Mutations in a minibinder against a DUF4440 domain-containing protein

The binder covered a long surface of a DUF4440 domain-containing protein from Actinomycetes: an exposed strand edge, a helix rich in acidic residues, and a neighboring patch of valine and histidine side chains.

Target sequence: MTLPDTLSTSEIDELEDRRYAAMVDADLDALEELLSDDVRYAHSNASVDSKASYLELLRNGTLVYHNLEHTTEAVVSRPGVVIVGGTMSGSIHMNGAAKTLNSRVAAVWVAEGERWRLLAFQPTPLPS

Starting binder, 89 residues: EITIYGLNLTRKERMEKMRRKAGWKIKRKKRLMKRLRKLIKEISKASGGNKKLVEKLEKRLKEVEESGDVSKMQDFIAFLAELLRKLKK

Backbone model:
């Protein structure tokens, strides 16, 4: 089986659904598979985590996602790269403090070997 | 070099999406409980095996599990994370 150069609409929707579910579940095994080793994961407060530091926040409970909703507004595809533009909202705990999320987001997926993995995530908080 | 505005799923794809989301929700409580148990083990280690502390946490773990309440499980995770951070200072 040859790895496709891009993802279909339903394939990218499935990857996004799987990633968001894994975040709420703190499913570190799923996130290990879904995140590139080189991922740049930005948060709404402008902080940036690596794969290892992001997974540690979830593992140790510093970051807890209570619920997340996401939408896809646009998908831009190139050979080996898919950029998903959409929204993300929900509630979390960070460092013991309750917070809400409401952002327009970009997620960049890349083909790496036999898998597609998230390489970059960037939220921009929406005006309250 | 394709730009697609909006995500347009067929009826079949929407039904498949609903089914997979339901499957993940069923597993959520189990994964949260596994995570709570791991955090309590880390706290036991960090506290030098403080038996009274661990017994109190295990009692609350059982109460949270019996409640079946995802929000209580998530709140307990946040509490345990805070406690563990203080113990490791």
């Amino acid at each position: 089986m040859t790895l496709p150069d891009t993802l279909s609409t339903s394939e990218i929707d499935e990857l996004e659904d799987r990633r968001y579910a894994a975040m709420v579940d703190a499913d570190l095994d799923a996130l290990e598979e879904l995140l590139s080793d080189d991922v740049r994961y930005a948060h709404s407060n402008a902080s940036v985590d690596s794969k290892a530091s992001y997974l540690e926040l979830l593992r140790n409970g510093t970051l807890v996602y209570h619920n997340l909703e996401h939408t896809t507004e646009a998908v831009v595809s190139r050979p080996g790269v898919v950029i998903v533009g959409g929204t993300m909202s929900g509630s979390i705990h960070m460092n013991g403090a309750a917070k809400t999320l409401n952002s327009r987001v970009a997620a960049v997926w890349v083909a790496e070997g036999e898998r597609w993995r998230l390489l970059a995530f960037q939220p921009t908080p929406l005006p309250s | 070099e394709i730009t697609i505005y909006g995500l347009n799923l067929t009826r079949k794809e929407r039904m498949e999406k609903m089914r997979r989301k339901a499957g993940w929700k069923i597993k959520r409580k189990k994964r949260l409980m596994k995570r709570l148990r791991k955090l309590i083990k880390e706290i036991s280690k960090a506290s030098g095996g403080n038996k009274k502390l661990v017994e109190k946490l295990e009692k609350r773990l059982k109460e949270v599990e019996e409640s079946g309440d995802v929000s209580k499980m998530q709140d307990f995770i946040a509490f345990l994370a805070e406690l563990l951070r203080k113990l490791k200072k």

All structures and binding outcomes here are computational estimates, and none was measured.

The first design combined the binder mutations Leu9→Phe, Arg28→Glu, Arg35→Lys and Asp75→Glu. On the target, Leu9 had touched Ser10, Arg28 had paired with Asp25, Arg35 had hydrogen-bonded to the Leu58 backbone, and Asp75 had grazed His66 and His93. The result was a predicted loss, with no reliable pose. Glu28 may have repelled target Asp25, though it was not tested alone.

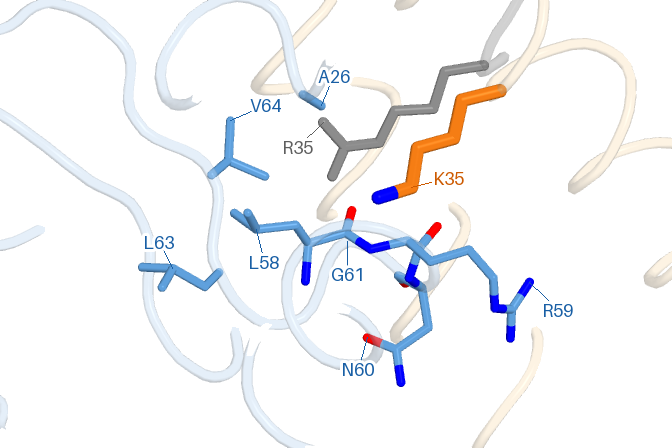
Arg35→Lys near target Ala26, Leu58 and Arg59, with the old side chain gray, the new one orange and target residues blue. Each close-up shows one of several predicted models, with close polar atoms joined by dashes; the text follows the consensus of the predictions, so the two can differ.

Tyr5→Phe removed a hydroxyl from a strand residue that grazed target Glu73 and Ala74. Predicted binding was essentially unchanged, and the baseline stood. The pose was too uncertain to interpret.

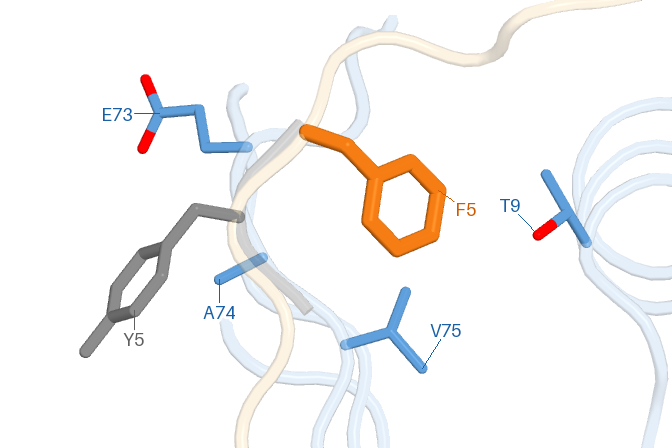
Tyr5→Phe beside target Glu73, Ala74 and Val75.

Trp24→Tyr shrank a first-helix ring lying against target Asp17, Arg18 and Ala21. This was expected to help and became the baseline. Tyrosine kept the same partners, so perhaps a smaller ring with a hydroxyl suited their charged surroundings.

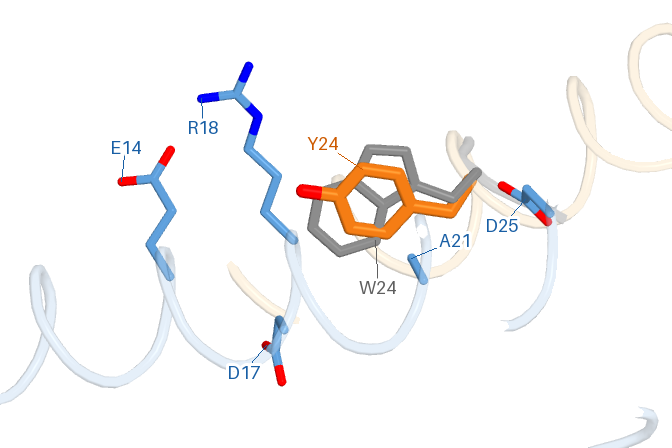
Trp24→Tyr against target Asp17, Arg18 and Ala21.

Next came Glu1→Tyr, Ile4→His, Lys17→His and Arg31→Ala. Glu1 had brushed target Ser77 and Arg78, and Ile4 had paired backbones with target Val75. Lys17 had formed salt bridges with target Asp13 and Asp17, and Arg31 with target Asp27. A large predicted loss followed, without a dependable pose. Removing two positive charges facing acidic residues plausibly contributed.

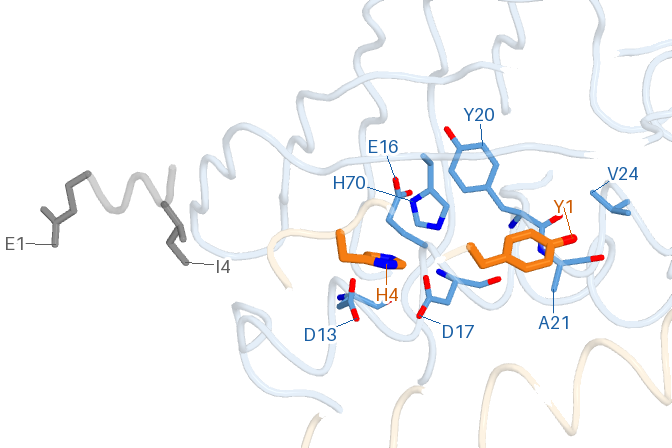
The Ile4→His and Glu1→Tyr design, shown with target residues including Asp13, Asp17 and His70.

Ile4→Leu, Asn8→Met, Leu9→Ile and Glu82→Gly were made together. Ile4 had bonded to target Val75 and Leu9 had rested on target Ser10, while Asn8 skimmed target Thr9 and Glu82 skimmed target Asn95 and Gly96. The set was expected to hurt badly. The binder could not be placed reliably, leaving the cause unresolved.

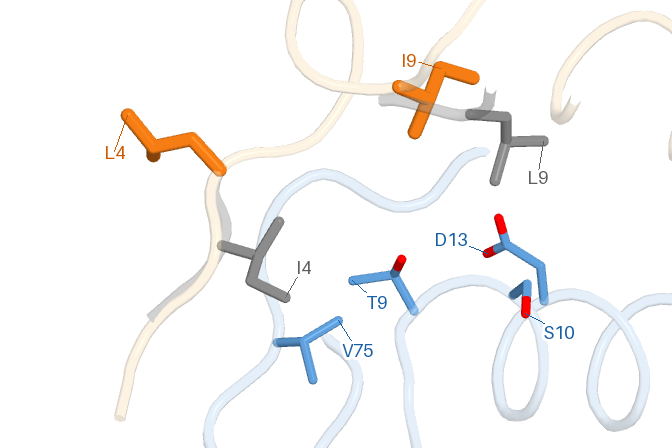
Ile4→Leu and Leu9→Ile near target Ser10 and Val75.

Arg28→Tyr and Ile77→Glu replaced the partners of target Asp25 and Val64, respectively. They brought a predicted loss and an uncertain pose. Either sacrificing a salt bridge or putting a charge against valine could have been responsible.

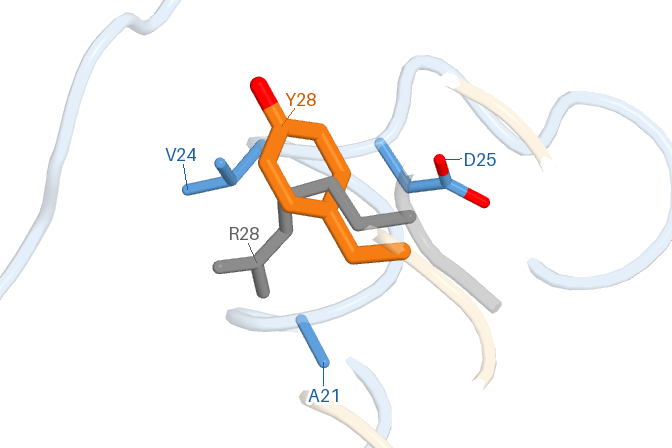
Arg28→Tyr near target Ala21, Val24 and Asp25.

Leu39→Ile altered a first-helix residue resting on target Asn60. A predicted gain made it the baseline. Ile39 had no consistent target contact, and binder Lys21 lost its bridge to target Asp17, so the contacts did not explain the result.

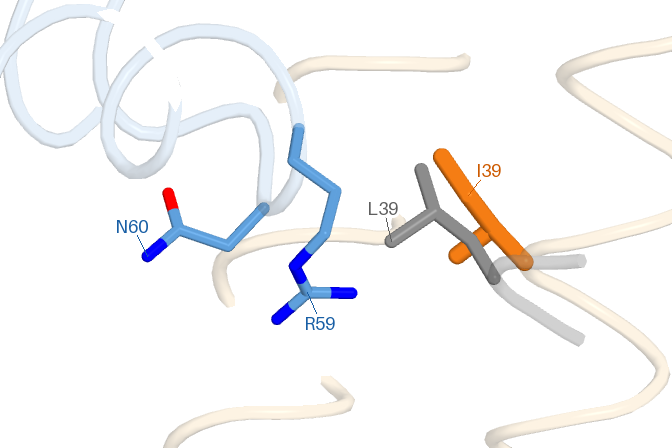
Leu39→Ile near target Arg59 and Asn60.

Arg31→Lys came with Ala78→Val. Arg31 had touched target Asp25 and bridged to Asp27, while Ala78, on the third helix, had met target His93. The predicted gain was large, and both were kept. Lys31 bridged both aspartates, Val78 reached target Val64 as well as His93, and binder Lys34 paired with target Asp29. Better charge pairing and fuller packing may both have contributed.

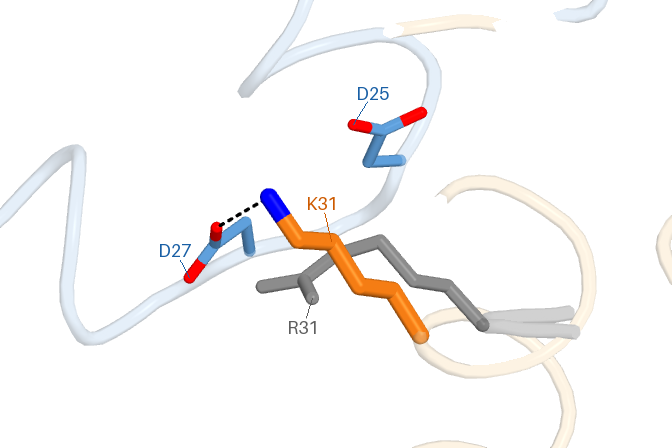
Arg31→Lys beside target Asp25 and Asp27.

Ile2→Asp and Gly6→Asn changed residues whose backbones bonded to target Ser77 and Glu73, respectively. The pair was expected to hurt considerably. Both bonds survived, so the contacts offered little explanation.

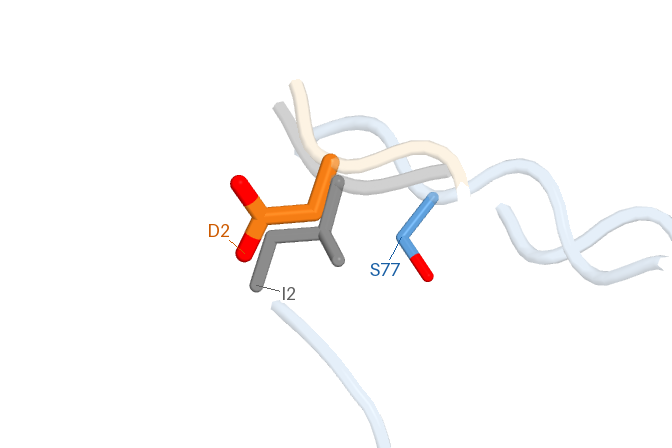
Ile2→Asp beside target Ser77.

Leu32→Trp and Leu84→Lys replaced one leucine against target Asp25 and another just reaching target Asn60. This gave a predicted loss. Trp32 bonded to the Asp25 backbone, but Lys84 sat near positively charged target Arg59, and the pose shifted, changing the strand pairing. Added bulk or repulsion might have been the cause.

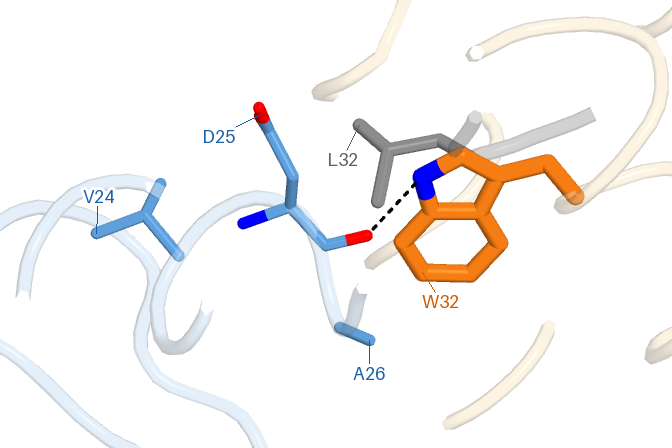
Leu32→Trp near target Val24, Asp25 and Ala26.

Tyr5→Asp removed a ring that by then lay on target Ala74. It was expected to hurt. Asp5 only grazed target Thr72, and the baseline's backbone bonds to target Val75 and Ser77 disappeared. Since phenylalanine had been tolerated, the ring probably helped seat the strand.

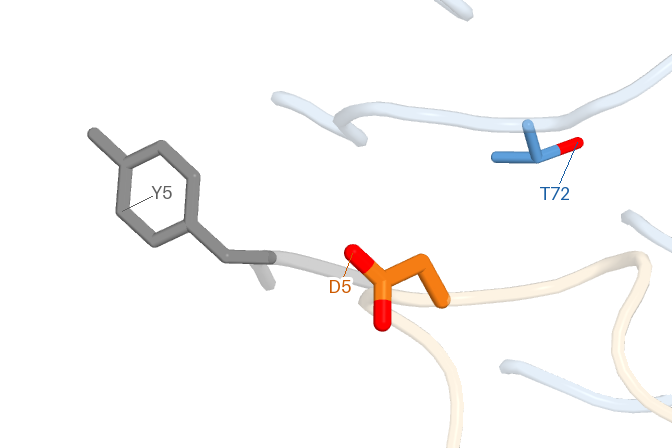
Tyr5→Asp near target Thr72.

Ile77→Leu reshaped the side chain against target Val64. The outcome was a predicted loss, although leucine retained Val64 and also reached target Gly61. The contacts gave no clear reason, but isoleucine's branching may have fitted better.

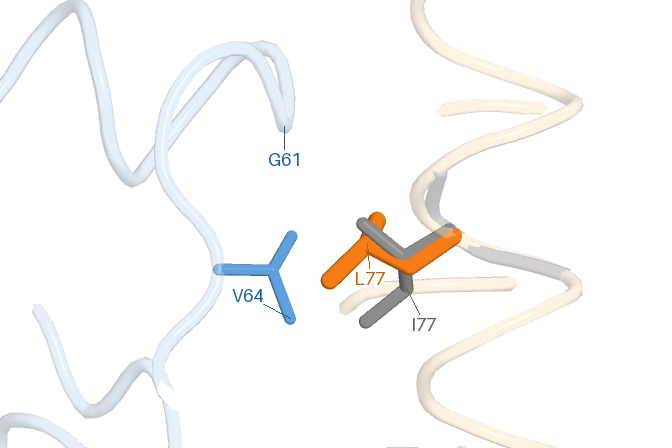
Ile77→Leu beside target Gly61 and Val64.

Another design combined Gly6→Asn, Lys17→Arg, Lys21→Arg and Ala81→Gly. On the target, Gly6 had bonded to Glu73, Lys17 had bridged Asp13 and Asp17, Lys21 had skimmed Asp17 and His70, and Ala81 had touched Gly61. With a predicted gain, all four entered the baseline. Arg17 paired with target Asp13 and Arg21 with target Asp17, while Asn6 and Gly81 made only glancing contact. The strand changed register, binder Thr3 and Tyr5 now bonding to target Ser77 and Val75. Either rearrangement could have mattered, and no single mutation could be credited.

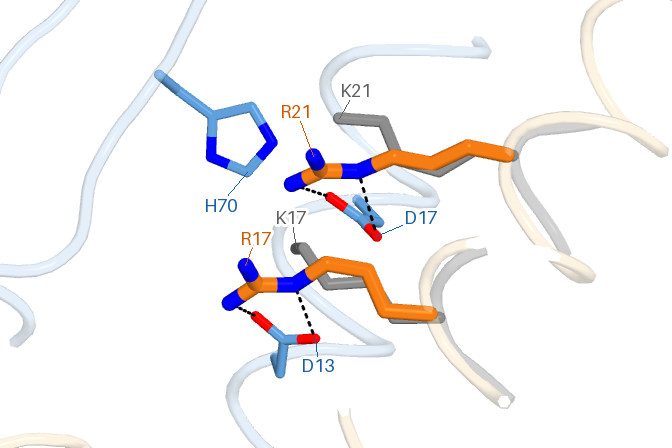
Lys17→Arg and Lys21→Arg near target Asp13, Asp17 and His70.

Gln74→His replaced a residue that lay against target Val64 and hydrogen-bonded to target Tyr65 and His66. The prediction was about level, so glutamine stayed. Histidine kept the packing and bonded to the backbones of target Val24 and Tyr65, apparently an even trade.

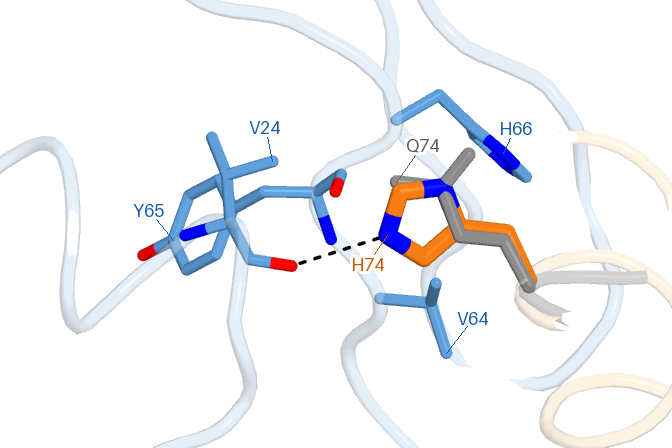
Gln74→His among target Val24, Val64, Tyr65 and His66.

Gly81→Thr added a side chain where the binder had skimmed target Asn60 and Gly61. The predicted loss was large. Threonine pressed on Gly61, while binder Ile2, Arg28 and Lys31 lost packing contacts. A branched residue probably crowded a spot that had accommodated glycine and alanine.

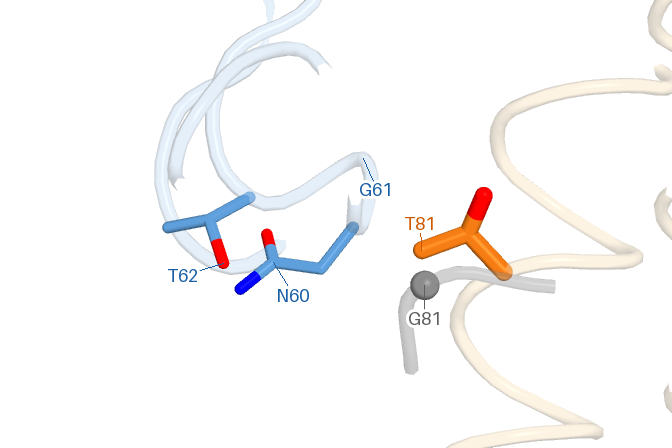
Gly81→Thr beside target Asn60, Gly61 and Thr62.

Arg21→Gly removed a side chain bridging to target Asp17. This was expected to hurt. Gly21 made no lasting contact, and the binder strand slipped register. The missing salt bridge and glycine's tendency to loosen helices were both plausible causes.

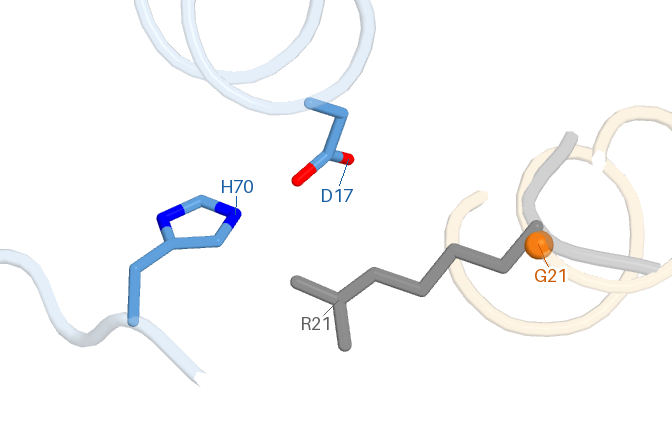
Arg21→Gly near target Asp17 and His70.

The best design carried Gly6→Asn, Lys17→Arg, Lys21→Arg, Trp24→Tyr, Arg31→Lys, Leu39→Ile, Ala78→Val and Ala81→Gly. It showed a large predicted gain over the start and a confidently modelled interface.

Final sequence: EITIYNLNLTRKERMERMRRRAGYKIKRKKKLMKRLRKIIKEISKASGGNKKLVEKLEKRLKEVEESGDVSKMQDFIVFLGELLRKLKK

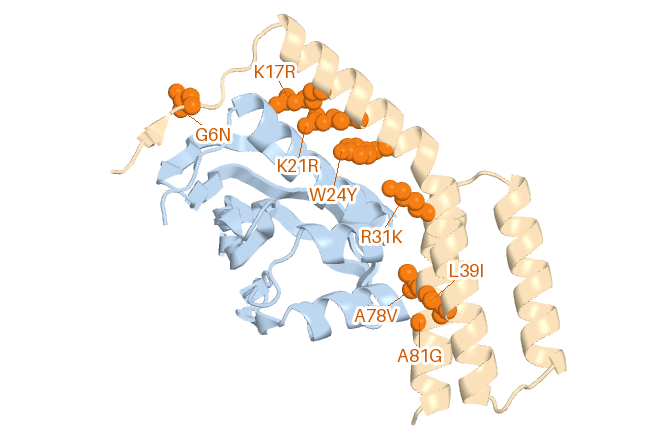
The final complex, with the target pale blue, the binder pale orange and side chains differing from the start as orange spheres.

Overall, the predictions favored a binder helix presenting positive charges at 17, 20, 21, 28, 31 and 34 to target Asp13, Asp17, Asp25, Asp27 and Asp29, with tyrosine at 24 and, for unclear reasons, isoleucine at 39. They favored a short strand paired with target Val75 and Ser77, carrying an aromatic ring at binder position 5. Around target Val64, His66 and His93, the preferred binder residues were a hydrogen-bonding glutamine or histidine at 74, isoleucine at 77 and valine at 78, with a very small residue at 81 facing target Gly61. Single mutations argued against aspartate at 5, glycine at 21, leucine at 77 and threonine at 81. Combined mutations argued, less directly, against stripping positive charge from the first helix or introducing charge at 2, 77 or 84.